# Recognition of a DUF3489 domain by a minibinder

The surface covered by the binder was largely helical. Small glycine and alanine residues lay along it, bordered by a histidine, a tryptophan and several lysines and arginines, and a neighboring strand supplied another arginine and a tyrosine. It belonged to a DUF3489 domain-containing protein from Pseudomonadota.

Target sequence: MAKAKTRKPIAKKPVAKPKATASRADSKQAQLIKMLERPDGATIEEIVKKLVWQSHTVRGAIAGALKKRLKLKVVSAKIEGRGRVYRIAA

Starting sequence of the 70-residue minibinder: PSPWERLVALFIRLERKIPDEELLDEAIDRIFEKSGVTFVGGGSYSDYSEAEAQRLINAAQEEIAAALAQ

Computed backbone of the complex, before any changes:
């Protein structure tokens, strides 16, 4: 019980699954970040396929969530044979 | 149509009007800057209020108008 209960012991294990409505968007955002944290990054098409999003949604999440809200430095460059590749710069 | 449906349509139209991905990304960045809204939910309309959606709509319309006036 200790750490997980660092300071406020939880009356019940906060199990796993609390916020149903927001959790899908949060999970997809986390997946997007993981894809872009890889050194080879990702193209919009790869993200569309992996997350099952429309391209406009992917671009909006990059701009509005990653760049604006989370202040992540998302960069991109055209890579021959692959297209424009997005990634998170450290 | 709902504000969210209008917003989606405007983003799709913007993608069609600005085929250069770098310029498109810059336009979308400006939309979020001008509207003051920080997130576009992936399929969850509860992420934005109607007022937030209207601000995004207004900013997107300005970007589309700018692209057409080029």
């Amino acid at each position: 019980m200790a750490k997980a209960k660092t300071r406020k012991p939880i009356a019940k294990k906060p199990v796993a699954k609390p916020k149903a409505t927001a959790s899908r968007a949060d999970s997809k955002q986390a997946q997007l970040i993981k894809m872009l944290e890889r050194p080879d990054g990702a193209t919009i098409e790869e993200i569309v396929k992996k997350l099952v999003w429309q391209s406009h949604t992917v671009r909006g999440a990059i701009a509005g969530a990653l760049k604006k809200r989370l202040k992540l430095k998302v960069v991109s460059a055209k890579i021959e044979g692959r297209g424009r590749v997005y990634r998170i710069a450290a | 149509p709902s504000p969210w449906e209008r917003l989606v349509a405007l983003f799709i139209r913007l993608e069609r009007k600005i085929p250069d991905e770098e310029l498109l990304d810059e336009a979308i960045d400006r939309i979020f800057e001008k509207s003051g809204v920080t997130f576009v939910g992936g399929g969850s309309y509860s992420d934005y209020s109607e007022a937030e959606a209207q601000r995004l709509i207004n900013a997107a319309q300005e970007e589309i108008a700018a692209a057409l006036a080029q």

Every structure and every verdict on binding given here came from computation, not from experiment. Each variant was made from the best design at that point, called the parent, and was compared with it. Substitutions always refer to the binder.

## Helix 2 and the surrounding scaffold

Of the starting design and its I28F variant, the better predicted binder was the variant. The isoleucine, on helix 2, had rested against target R59 and A63, whereas phenylalanine lay across H56, R59 and G60. Glycine leaves a helix backbone exposed, and a flat ring probably covered that patch well. Binder E33 and Y45 also gained polar contacts, while E15 lost a salt bridge. This variant became the parent.

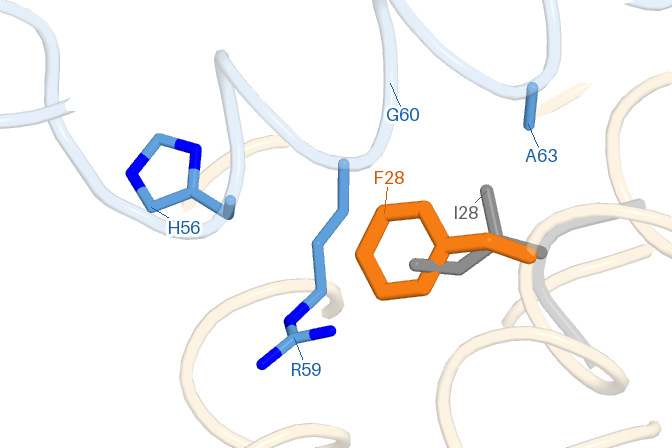
I28F beside target H56, R59, G60 and A63, with the old side chain in gray, the new one in orange and target residues in blue. Throughout, dashed lines are the polar contacts of just the one model drawn; the description keeps to bonds found in a majority of the models.

For the variant combining K17V and E50K, the interface was predicted to bind better. Neither position, on helices 1 and 3 respectively, made steady contact with the target before or after, and binder E33 lost its salt bridge to target K68. The contacts did not explain the gain, and neither substitution could be credited alone. Both were carried forward.

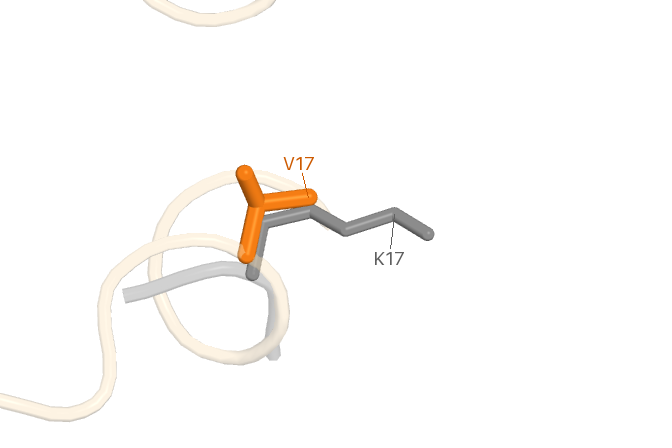
K17V, with no target residue near enough to be drawn.

## The loop after helix 2

When introduced into this parent, T38Q had no appreciable effect on predicted binding. Both polar side chains leaned on target R69, so the local contact survived, although binder E22 lost its salt bridge to target R84. Threonine was kept.

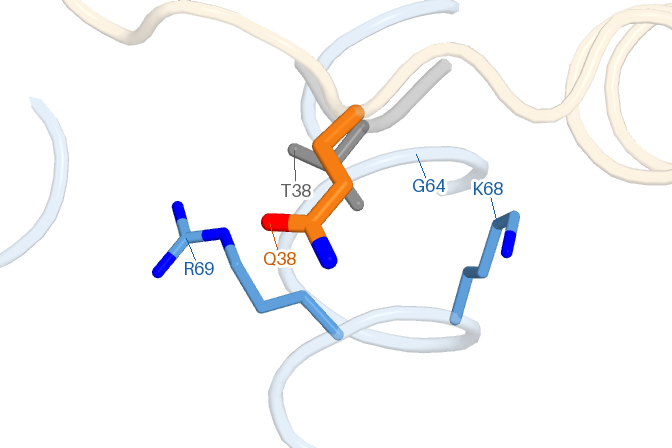
T38Q near target G64, K68 and R69.

Between the parent and the variant bearing F11Y and F39L, neither was clearly the better predicted binder. Tyrosine on helix 1 preserved the ring contact with target H56. In the loop, leucine still met target A61, G64 and A65 but no longer reached W53, T57 or G60, and its backbone hydrogen bond went to target R69 instead of G64. The parent was retained.

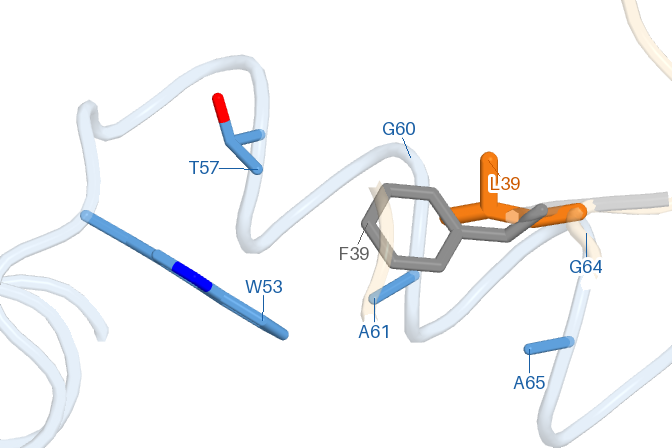
F39L against target W53, T57, G60, A61, G64 and A65.

## Charged and nonpolar contacts along the interface

With E21K and D25G together, the interface bound worse in the prediction. Both original carboxylates, on helix 2, had formed salt bridges with target R59, and D25 had also hydrogen-bonded to target Y86. Lysine placed a positive charge beside the arginine, and glycine scarcely reached it. Lost charge pairing was the likely cause, though the share of each substitution was unknown. Both were dropped.

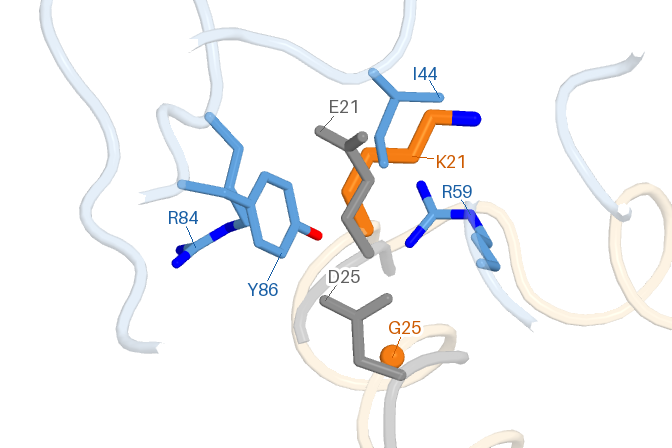
E21K and D25G with target I44, R59, R84 and Y86.

E33D left predicted binding essentially unchanged. The glutamate on helix 2 had only brushed target K68, whereas aspartate formed a salt bridge with it. An exposed ion pair must compete with water, which may be why it added little. The parent kept E33.

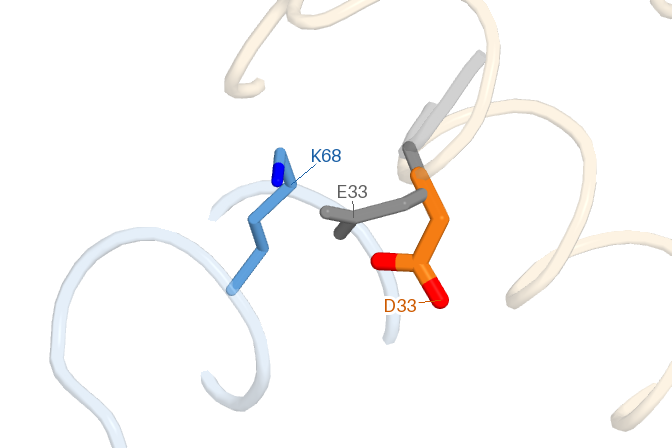
E33D next to target K68.

Of the parent and the I12L variant, neither had a predicted advantage. Leucine on helix 1 settled against target H56, which isoleucine had merely grazed. The closer contact brought no evident benefit, and isoleucine stayed.

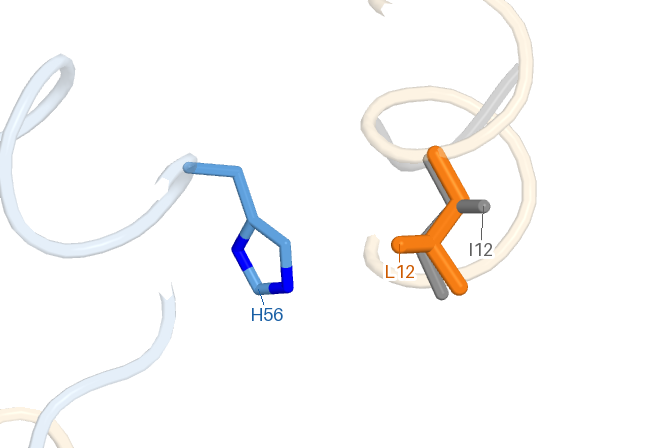
I12L beside target H56.

For the variant with F28Q and G42I, predicted binding was far worse. Glutamine kept contact with target R59 but left H56 and G60, and binder F11 also came away from that histidine. In the loop, isoleucine pressed on target W53 and A61, replacing the glycine's backbone hydrogen bond to W53. Either substitution could have contributed, and neither was kept.

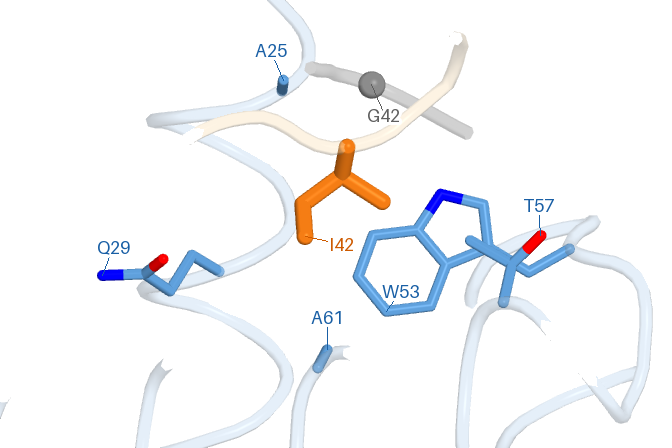
G42I among target A25, Q29, W53, T57 and A61.

Introducing L24P severely impaired predicted binding. Leucine had lain against target R59, which proline hardly touched. Binder E21 and E22 lost their salt bridges to target R59 and R84, although binder E15 gained one to R59. Proline lacks the amide hydrogen that a helix relies on, so it plausibly distorted this acidic stretch of helix 2. Leucine was retained.

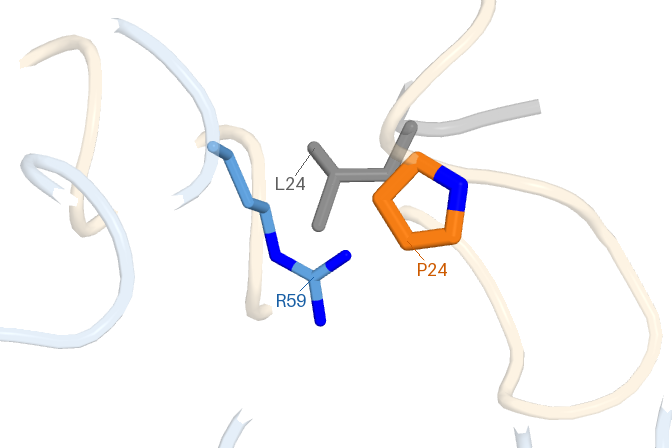
L24P beside target R59.

## Helix 1 and the loop near target H56

Of the parent and the L10A variant, the variant was predicted to bind better. Neither residue at this helix 1 position made steady contact with the target, so the contacts offered no explanation. Alanine favors helices, and an indirect effect on the binder's fold was possible. L10A joined I28F, K17V and E50K in the new parent.

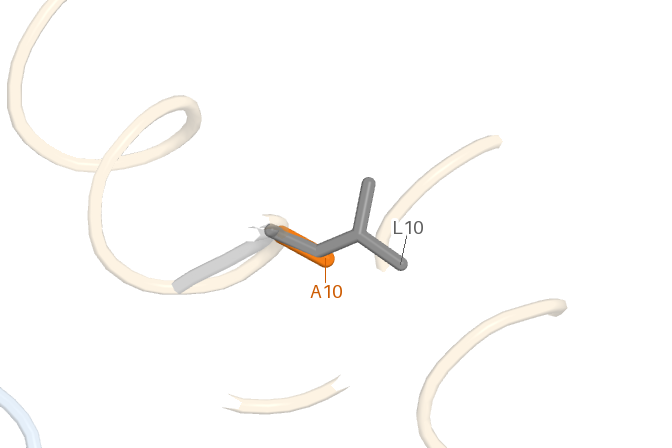
L10A, with no target residue close enough to appear.

With I12V and Y45A, the modelled interface bound about as well as before. Valine, like isoleucine, only skimmed target H56. Alanine removed the loop tyrosine's packing against that histidine and its hydrogen bonds to target H56 and T57, while binder V8 moved against H56. The tyrosine's contacts thus seemed dispensable, at least in this pairing. The parent was unchanged.

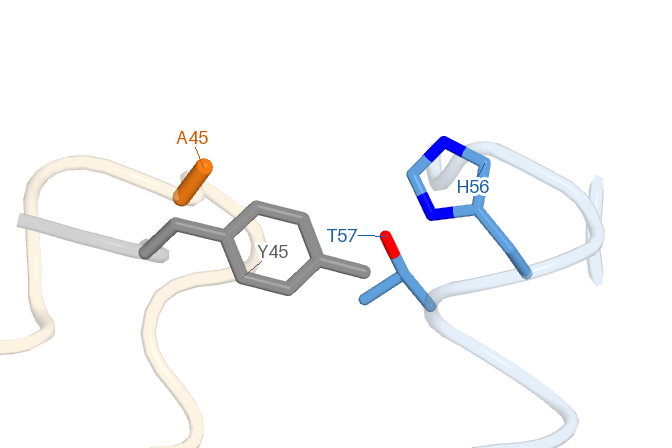
Y45A near target H56 and T57.

## The binding face of helix 2

Introduced together, D29S and F32I impaired predicted binding. Serine gave up the aspartate's salt bridge to target K67. Isoleucine met target A63, G64 and K68 but lost the phenylalanine's cover of G60 and its backbone hydrogen bond to K68. A new salt bridge from binder E33 to that lysine apparently did not compensate. The two effects could not be separated, and both substitutions were discarded.

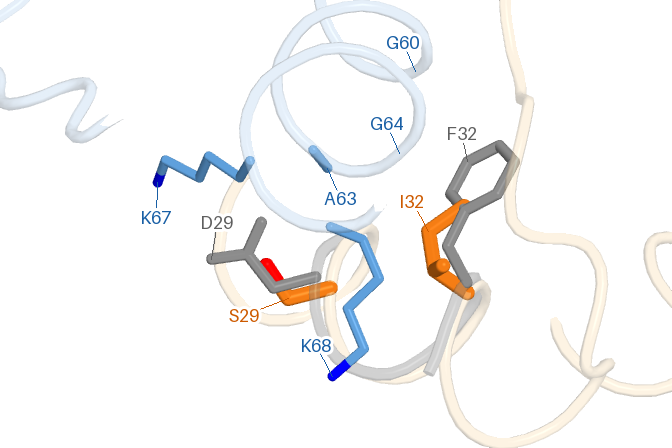
D29S and F32I with target G60, A63, G64, K67 and K68.

Between the parent and the D25W variant, the parent was by far the better predicted binder. Tryptophan touched target I44, R59, I62 and Y86 and still hydrogen-bonded to Y86, but the aspartate's salt bridge to R59 was gone. Further away, binder F39 lost contact with target G60, A61 and G64. The bulky ring may have shifted the whole binder on its site. Aspartate was kept.

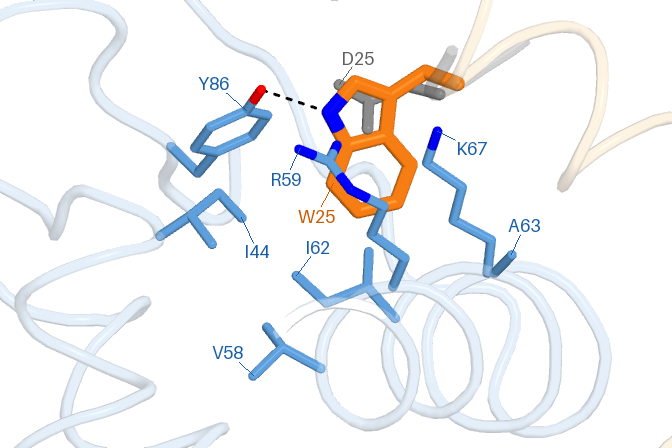
D25W among target I44, V58, R59, I62, A63, K67 and Y86.

## The first turns of helix 1

For the variant with W4Y and V8K, the interface was predicted to bind worse. Position 4 made no steady target contact with either ring. Valine had grazed target H56, lysine grazed both Q54 and H56, and binder Y45 lost its hydrogen bond to target T57. Positive charge may have suited this basic target poorly, but an effect of W4Y could not be excluded. Neither was adopted.

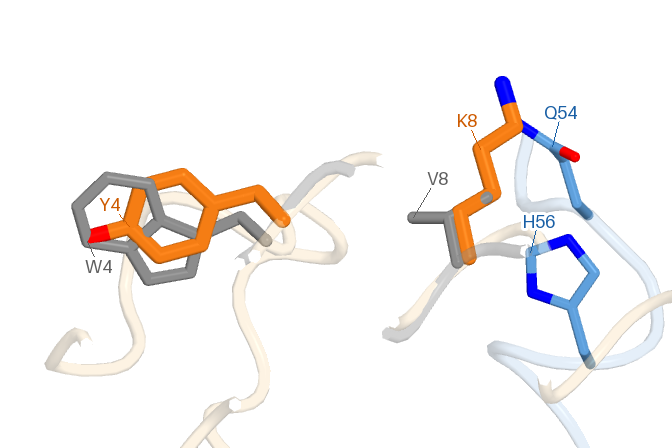
W4Y and V8K with target Q54 and H56.

V8E made no real difference to predicted binding. Glutamate hydrogen-bonded to target Q54 and lay more closely against H56 than valine had. The position evidently tolerated an acid without rewarding the added contacts, and valine remained.

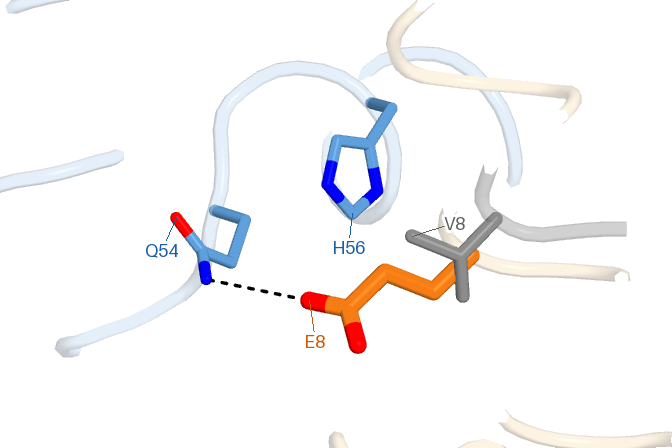
V8E beside target Q54 and H56.

## Around target G60 and G64

Of the parent and the variant with E22Q and F28S, the parent was predicted to bind far better. Glutamine replaced the salt bridge to target R84 with a hydrogen bond. Serine made only glancing contact with target R59 and A63, where the ring had spanned H56, R59 and G60. Loss of the ring seemed the likelier cause, although the pair did not isolate it. Both substitutions were set aside.

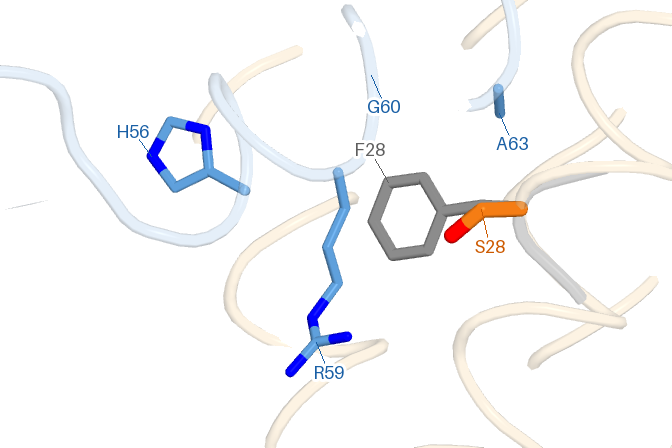
F28S with target H56, R59, G60 and A63.

For F28Q alone, the computed interface bound far worse. Glutamine again reached only target R59, and binder Y45 lost its hydrogen bond to target T57. This substitution was therefore sufficient for a large loss without G42I. Together with the earlier comparison against isoleucine, it suggested that the site preferred a broad nonpolar face. Phenylalanine stayed.

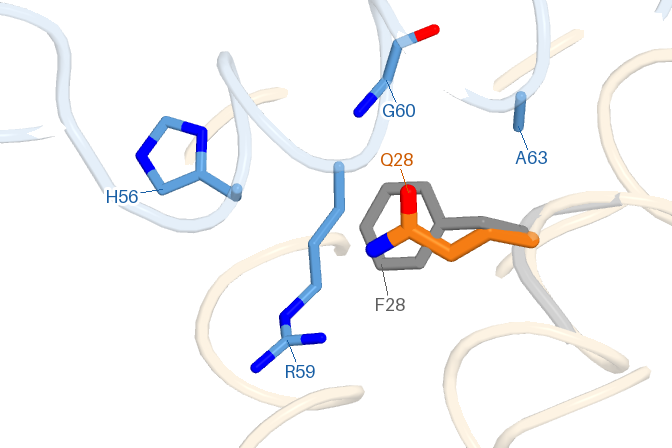
F28Q with target H56, R59, G60 and A63.

When placed in the loop, G42W weakened predicted binding. Glycine had lightly touched target R24 and W53, whereas tryptophan rested on A61. Binder V8, I12 and F32 gained packing, but Y45 lost its hydrogen bond to target T57. The loop may have needed the small size or backbone freedom of glycine, which was kept.

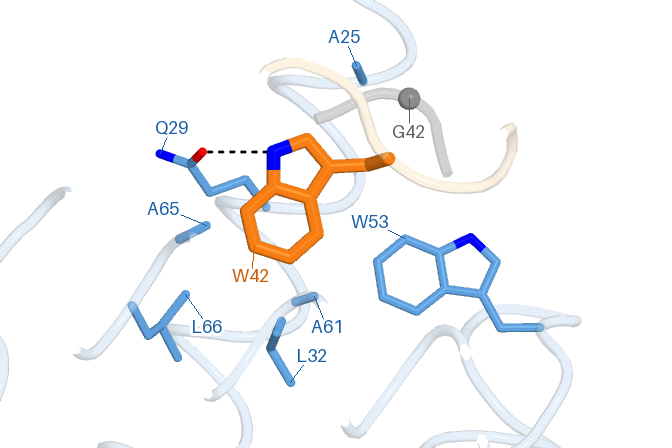
G42W among target A25, Q29, L32, W53, A61, A65 and L66.

Of the parent and the F39I variant, the better predicted binder was the parent. Phenylalanine had nestled among target W53, T57, G60, A61, G64 and A65, and isoleucine held none of these contacts steadily. Leucine had kept some of them alongside F11Y, so shape probably mattered: isoleucine branches nearer the backbone and may have fitted the recess poorly. The substitution was not kept.

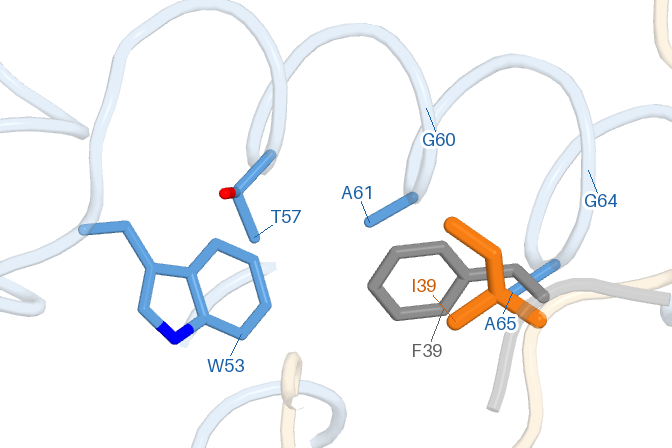
F39I with target W53, T57, G60, A61, G64 and A65.

## The interface as a whole

The best design overall carried L10A, K17V, I28F and E50K. It was predicted to bind far better than the starting design, and its interface was modelled with confidence.

Final sequence: PSPWERLVAAFIRLERVIPDEELLDEAFDRIFEKSGVTFVGGGSYSDYSKAEAQRLINAAQEEIAAALAQ

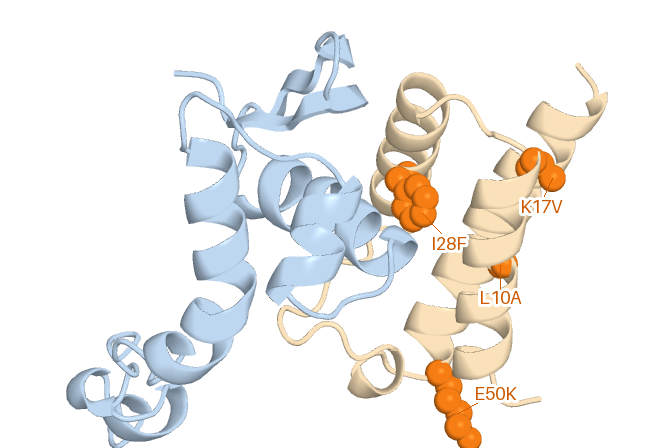
The final complex, with the target in pale blue, the binder in pale orange and the side chains that differ from the start as orange spheres.

The predictions favored broad nonpolar side chains over the target's glycine- and alanine-rich helical surface. Binder F28 was the clearest case, covering target H56, R59 and G60. Binder F39 filled the adjoining recess, where leucine was tolerated in one pairing and isoleucine was not. Binder F32 covered target G60 and G64, although its contribution was never tested alone.

Around these rings, the predictions favored acids facing the target's basic residues: binder E21 and D25 toward target R59, with binder L24 lying against the same arginine, and binder D29 toward target K67. Much of that evidence came from paired substitutions. Added contacts at binder positions 8, 12 and 33 brought no clear predicted gain, while L10A and the pair K17V and E50K helped without steady contact with the target.

The changes to avoid, on these predictions, were a polar side chain at binder position 28, proline at 24, tryptophan at 25, bulk in place of the loop glycine at 42, isoleucine at 39, and the joint loss of the acids at 21 and 25.